The target was an ACB (acyl-CoA-binding) domain-containing protein from Trebouxiophyceae, a class of green algae. The site lay mostly across its helices, a surface of leucines, tyrosines and lysines with a loop at one edge.

Target sequence: MLESSAKLRIEESFKKAAEEAKSLPSNVTNEDKLILYGLYKQATMGDNTGDRPGVFNQTGRAKHDAWEAQKGKGKDTAMEEYIMKVQTLQEKYAS

Starting minibinder, 64 residues long: YGYLYDYMVKNGHFKLAKIHKEIMDLIRKAGLSPAERRLAIAMALAWLEHLVELEEESQRRRAQ

Modelled complex:
Amino acid sequence: MLESSAKLRIEESFKKAAEEAKSLPSNVTNEDKLILYGLYKQATMGDNTGDRPGVFNQTGRAKHDAWEAQKGKGKDTAMEEYIMKVQTLQEKYAS
Amino acid sequence: YGYLYDYMVKNGHFKLAKIHKEIMDLIRKAGLSPAERRLAIAMALAWLEHLVELEEESQRRRAQ
Repeated sequence: MLESSAKLRIEESFKKAAEEAKSLPSNVTNEDKLILYGLYKQATMGDNTGDRPGVFNQTGRAKHDAWEAQKGKGKDTAMEEYIMKVQTLQEKYAS
Repeated sequence: YGYLYDYMVKNGHFKLAKIHKEIMDLIRKAGLSPAERRLAIAMALAWLEHLVELEEESQRRRAQ
């Protein structure tokens, strides 16, 4: 019961962070954006089980590799890291 | 600008056209090698696709 309430709070904060990520400045690095993508996929889908796309699909490769980098991380941990990462980027690019 | 930018503006997709232009200008100004340019485009497209997914998920939640 108490853990269910804490999980609901984390999920609400995660959804808010995902909404805020849509407004991050365009000059946030591609590397940080892909870290956020990987954490999002790990938080919502769990471990990546797909094969790496072929060389002609470089966009798909970038997405696959970003998600693969988070493999093994629990969904709740990925949510927490995503929330913290969005906040860190918002603070870094606030000016 | 290119055909895709003009198409988006003509069809009222001004936000998408603006994002496209900013990405292309940033890449051109960076002085990247062709291989680096291809990678930067792939990474930028990955993020843009993710932004679409986030918006679609948000809309599904509002619709229940």

All structures and effects on binding described here came from computer prediction, not laboratory measurement.

At the start, the binder met the target with its third helix. Binder M43, W47, H50 and L54 lay along target residues including L34, L36, Y37 and Y40, while binder E49 and E55 formed salt bridges with target K63 and K22. Each step made one or more swaps in the reference, meaning the best design up to that point.

The first step put L39R and A46L in the binder, and the prediction was a better binder than the starting design. Position 39 had no lasting contact with the target as either residue. At position 46, alanine had touched target K63, and the longer leucine reached L34 and A62 as well. Elsewhere, binder E53 met target Y40, while binder L45 drew back from target T59. The added packing may have helped, but neither swap was tested alone. Both were carried forward in the new reference.

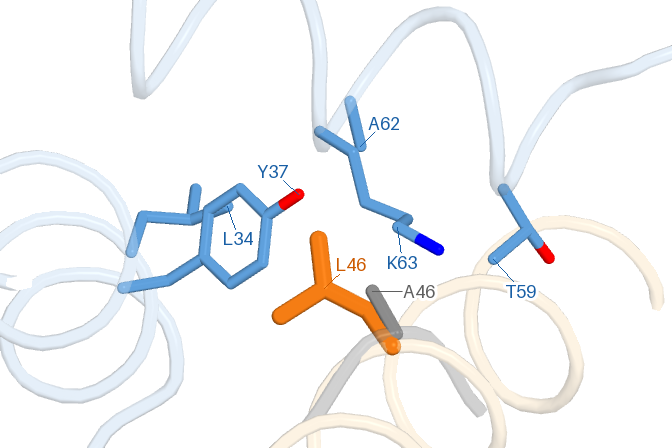
A46L near target L34, A62 and K63, with the old side chain in gray, the new one in orange and target residues in blue. Throughout, dashed lines are the polar contacts of just the one model drawn; a bond that most other predictions lack is treated as absent in the text.

Next came R61K, and predicted affinity worsened sharply. Near the end of the binder's third helix, arginine had rested against target K15. Lysine kept the positive charge on a shorter side chain, yet the binder could no longer be placed on the target with confidence. That one peripheral contact did not explain so large a drop.

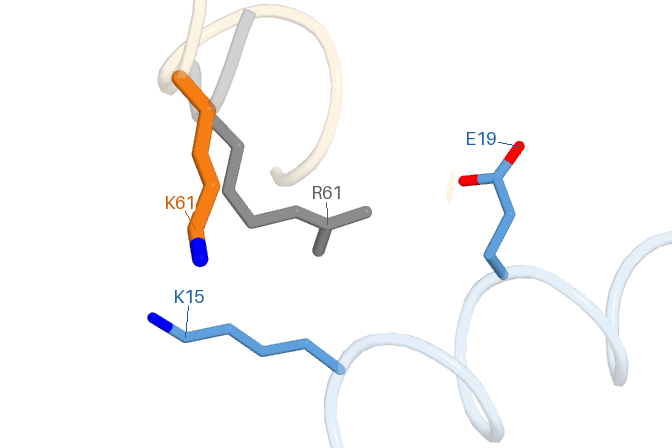
R61K overlaid on the earlier pose, beside target K15 and E19.

The binder carrying L54D and R61Q was predicted to fall far short of the reference. Binder L54 had packed against target K22 and Y40, and binder R61 against target K15; the variant had no reliable bound structure. Aspartate plausibly suited the tyrosine ring and the lysine's carbon chain poorly, although the swap at 61 could also have been responsible.

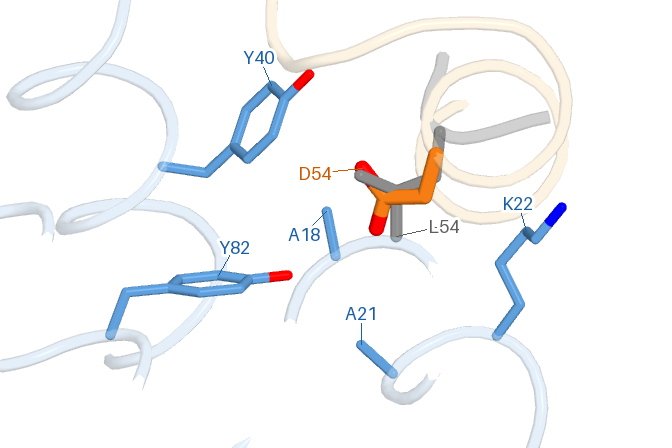
L54D overlaid on the earlier pose, among target A18, K22 and Y40.

Judged against the reference, H50Y with L54F gave greatly diminished binding in the model. Binder H50 had sat against target Y37 and Y40, and binder L54 shared Y40 from one helical turn away. Both swaps added bulk and may have crowded that patch, but no trustworthy complex emerged to show it.

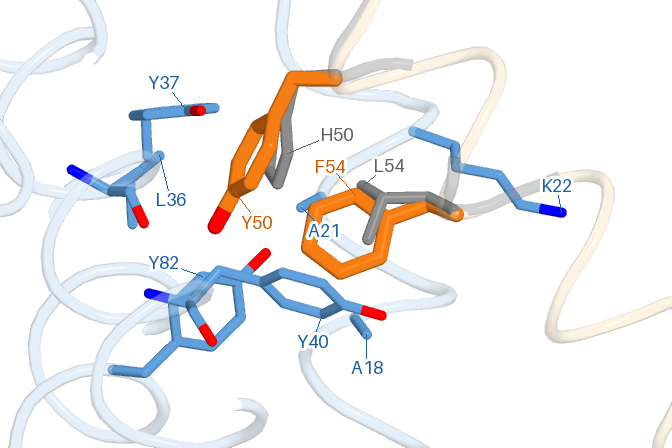
L54F and H50Y overlaid on the earlier pose, with target K22, Y37 and Y40.

M43S and L45S together made what was expected to be a much poorer binder. Binder M43 had lain against target N30 and L34, whereas binder L45 only grazed target T59. With small, polar serines at both places, the binder's position became uncertain. Lost nonpolar packing at 43 seemed the likelier cause, though the pair left that open.

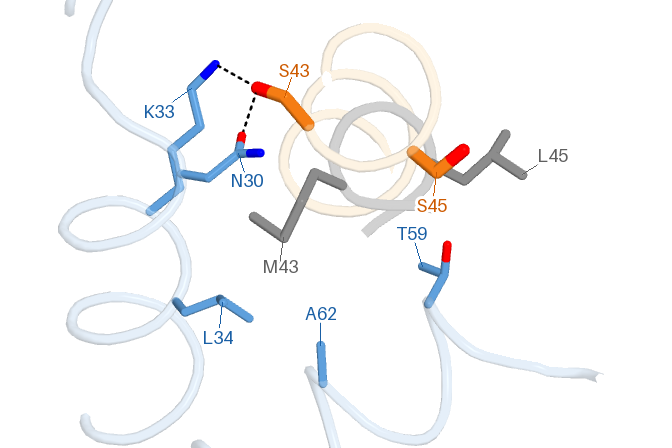
M43S and L45S, with target N30, L34 and T59.

The following step combined H20F and H50Y, and computed affinity fell steeply. Binder H20, in the second helix, had made no consistent target contact, while binder H50 had touched target Y37 and Y40. No dependable docking remained. Tyrosine at 50 had now appeared in two large losses, which cast suspicion on it, but each time it had company.

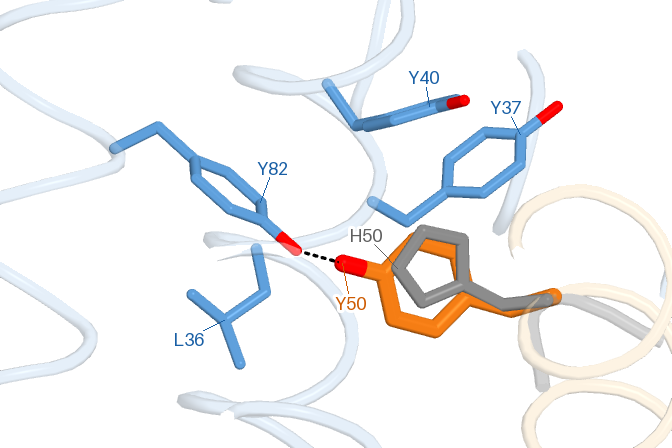
H50Y beside target L36, Y37, Y40 and Y82.

With M43F alone, the binder roughly matched the reference in predicted binding. Phenylalanine kept methionine's contacts with target N30 and L34 and added K33, while binder A42 lost its backbone hydrogen bond to target T59. The position apparently had room for another large hydrophobic side chain, with no net benefit. The reference kept its methionine.

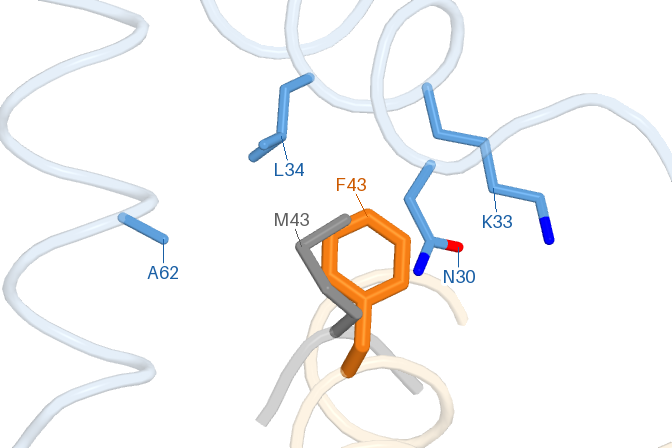
M43F next to target N30, K33 and L34.

Compared with the reference, M43Q brought much weaker modelled binding. Glutamine is about as long as methionine but ends in a polar amide, and the packing on target N30 and L34 gave way to an unresolved complex. Read alongside the phenylalanine result, this suggested that greasiness mattered more than exact shape at binder position 43.

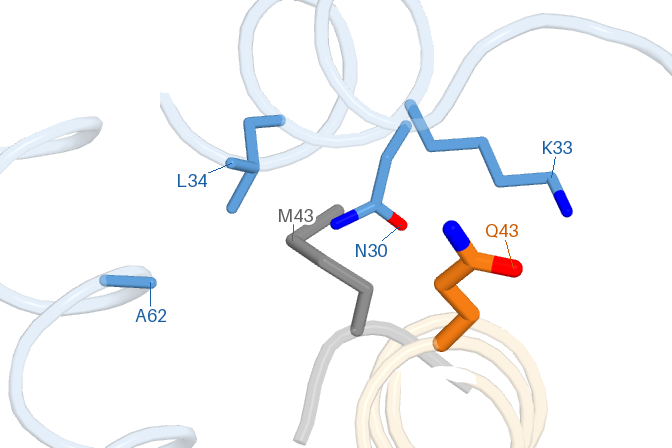
M43Q next to target N30, K33 and L34.

L54W in the binder yielded a far poorer predicted partner for the target. Leucine had fitted against target K22 and Y40, but with tryptophan the model found no convincing arrangement. The double ring was probably too large for the space, so hydrophobicity alone did not seem to be enough here.

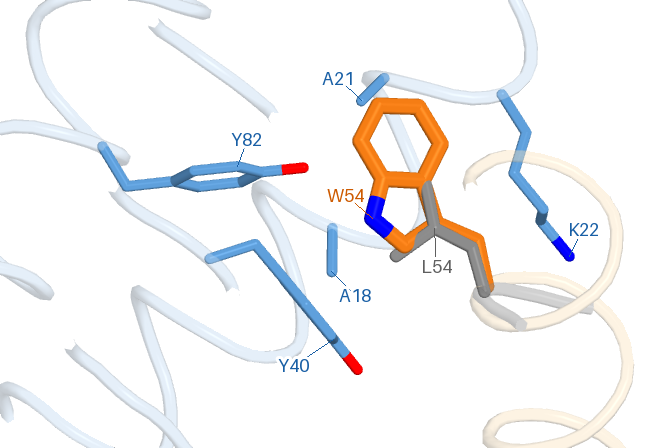
L54W overlaid on the earlier pose, among target A18, A21, K22 and Y40.

Then came W47E, and expected affinity dropped heavily. The binder's tryptophan had covered target K33 and L36, and without it the binding geometry was in doubt. Glutamate might in principle pair with a lysine, but it offers little to a leucine, and losing the broad nonpolar surface presumably outweighed any attraction.

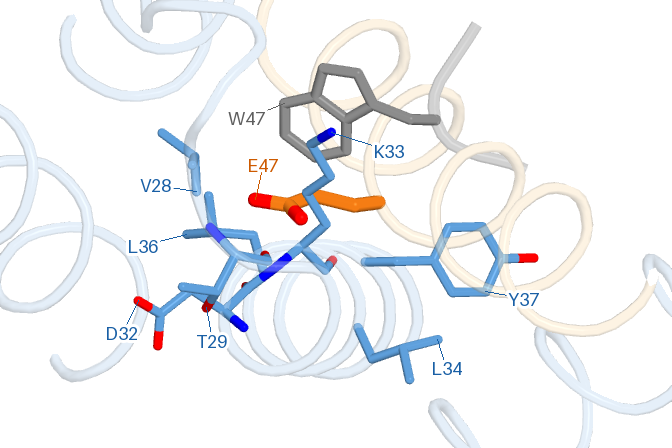
W47E overlaid on the earlier pose, near target D32, K33 and L36.

The binder carrying W47Y also badly underperformed the reference in the prediction. Tyrosine kept an aromatic ring to offer target K33 and L36, yet no credible complex resulted. Binder position 47 therefore seemed to depend on the size or shape of tryptophan itself.

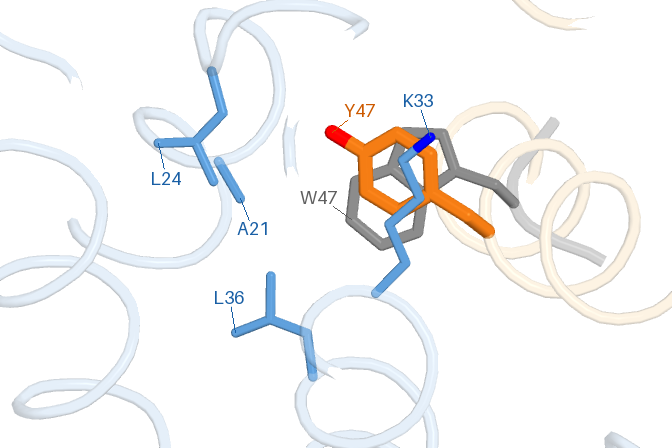
W47Y with target A21, L24, K33 and L36.

Set against the reference, M43S with E57W conferred far weaker computed binding. Binder M43 had packed on target N30 and L34, binder E57 had only brushed target Y40, and the variant could not be positioned reliably. The result fitted the pattern of polar residues faring poorly at 43, though the new tryptophan may have contributed.

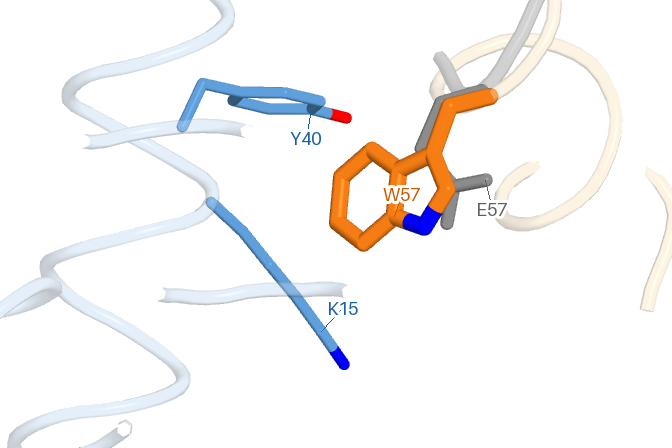
E57W overlaid on the earlier pose, near target K15 and Y40.

I19K and H50F went in together, giving a better predicted binder than the reference. In the binder's second helix, I19 had lacked any stable target contact, whereas lysine hydrogen-bonded to the backbone of target L24, in the loop. Binder F50 kept histidine's contacts with target Y37 and Y40 and added L36, although binder A42 lost its hydrogen bond to target T59. A plain nonpolar ring may have suited this patch better than histidine or hydroxyl-bearing tyrosine, but the credit could not be divided between the swaps. Both entered the reference.

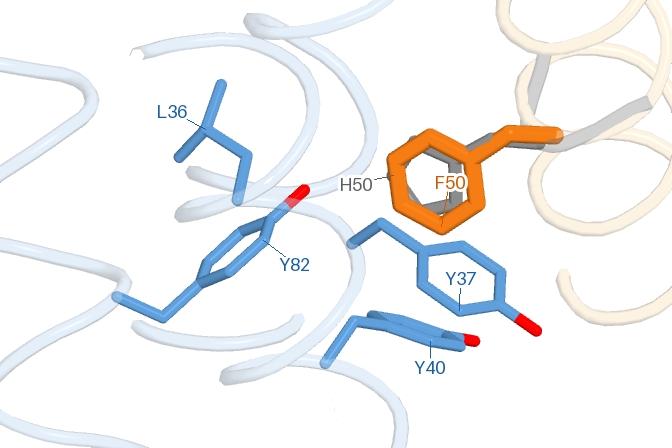
H50F beside target L36, Y37, Y40 and Y82.

The next swap was L46A, and predicted affinity improved greatly. Leucine had touched target L34, T59 and K63, while the restored alanine touched only K63. Around it, however, binder L26 gained packing on target N27, binder A40 a backbone hydrogen bond to target N30, and binder A42 packing on target Q58. Salt bridges from binder E53 and R62 to target K41 and E19 were lost.

The small side chain may have let the binder settle more snugly. Leucine had arrived as half of a favorable pair, so either L39R drove that earlier gain or the preference at 46 shifted with the later swaps. The alanine version became the reference.

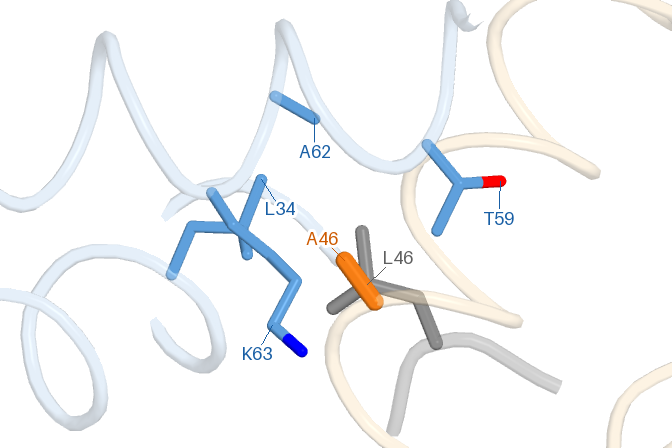
L46A with target L34, T59, A62 and K63.

Carrying L26F and A42L, the binder was modelled to bind far less well than this reference. Binder L26 had lain against target S26 and N27, but phenylalanine made no lasting contact. Leucine at 42 still touched target Q58 but lacked alanine's backbone hydrogen bond to target T59. Hydrogen bonds from binder E22 and A40 to target S26 and N30 vanished too. Extra bulk at either position may have pried this end of the interface apart.

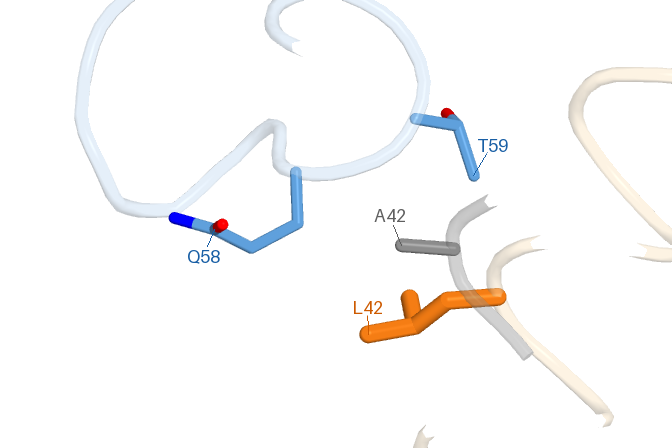
A42L beside target Q58 and T59.

Relative to the reference, R61E left predicted binding about the same. In this design, binder R61 had formed a salt bridge with target E19. Glutamate made no regular contact, and binder S58 lost its hydrogen bond to target E19, while binder W47 gained contact with target L24. Since even a reversed charge was tolerated, the earlier loss with lysine may have reflected a more fragile design rather than a need for arginine. The swap was not kept.

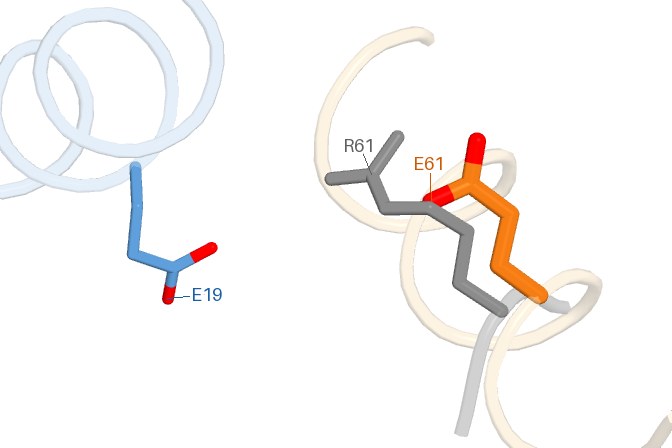
R61E near target E19.

With I23F, computed affinity worsened by a wide margin. Both side chains at this second-helix position touched target S26, but the neighbors suffered: binder E22 lost its hydrogen bond to target S26, and binder L26 came away from target S26 and N27. The larger ring probably pushed the helix off the loop, and a regained salt bridge from binder E53 to target K41 did not compensate.

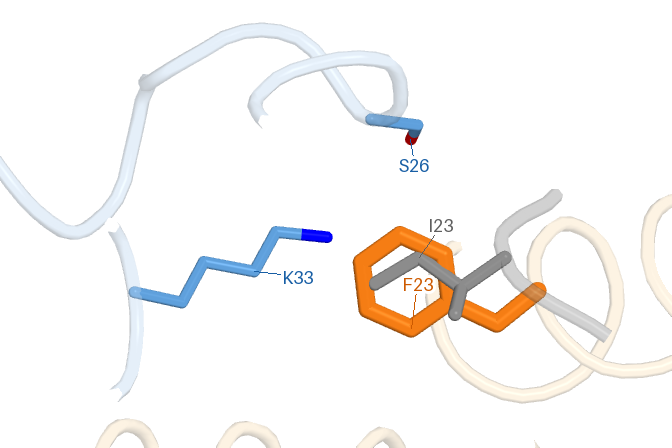
I23F beside target S26 and K33.

The best design overall was the one produced by L46A. It differed from the start by I19K, L39R and H50F, had a confidently modelled interface, and was predicted to bind far better.

Final sequence: YGYLYDYMVKNGHFKLAKKHKEIMDLIRKAGLSPAERRRAIAMALAWLEFLVELEEESQRRRAQ

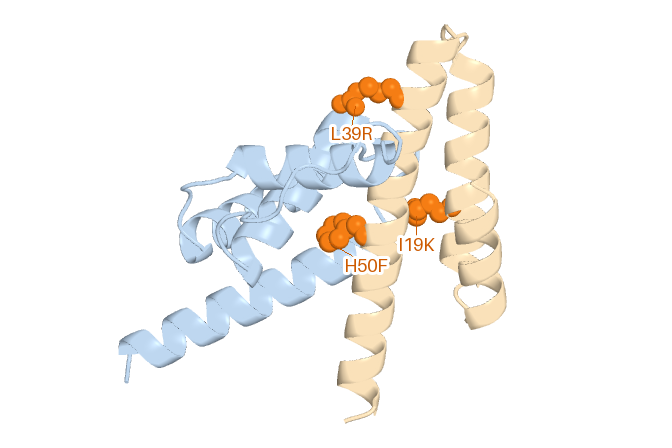
The final complex, with the target in pale blue, the binder in pale orange, and the I19K, L39R and H50F side chains as orange spheres.

For this target, the predictions favored a hydrophobic stripe along the binder's third helix: methionine or phenylalanine at 43 against target N30 and L34, tryptophan at 47 against target K33 and L36, phenylalanine at 50 against target Y37 and Y40, and leucine at 54 against target A18, K22 and Y40. Small alanine was preferred at 46 in the final setting. Binder E49 and E55 flanked the stripe with salt bridges to target K63 and K22, though neither was varied, and the salt bridge from binder R61 appeared dispensable. The best design also held the target's loop with binder K19, E22, I23 and L26.

The predictions disfavored polar residues at binder position 43, glutamate or tyrosine at 47, tryptophan at 54 and phenylalanine at 23. Tyrosine at 50, aspartate or phenylalanine at 54, and extra bulk at 26 or 42 were also suspect, but only from paired swaps. Overall, the models favored nonpolar side chains sized to their space, leaving both binder helices free to lie close to the target.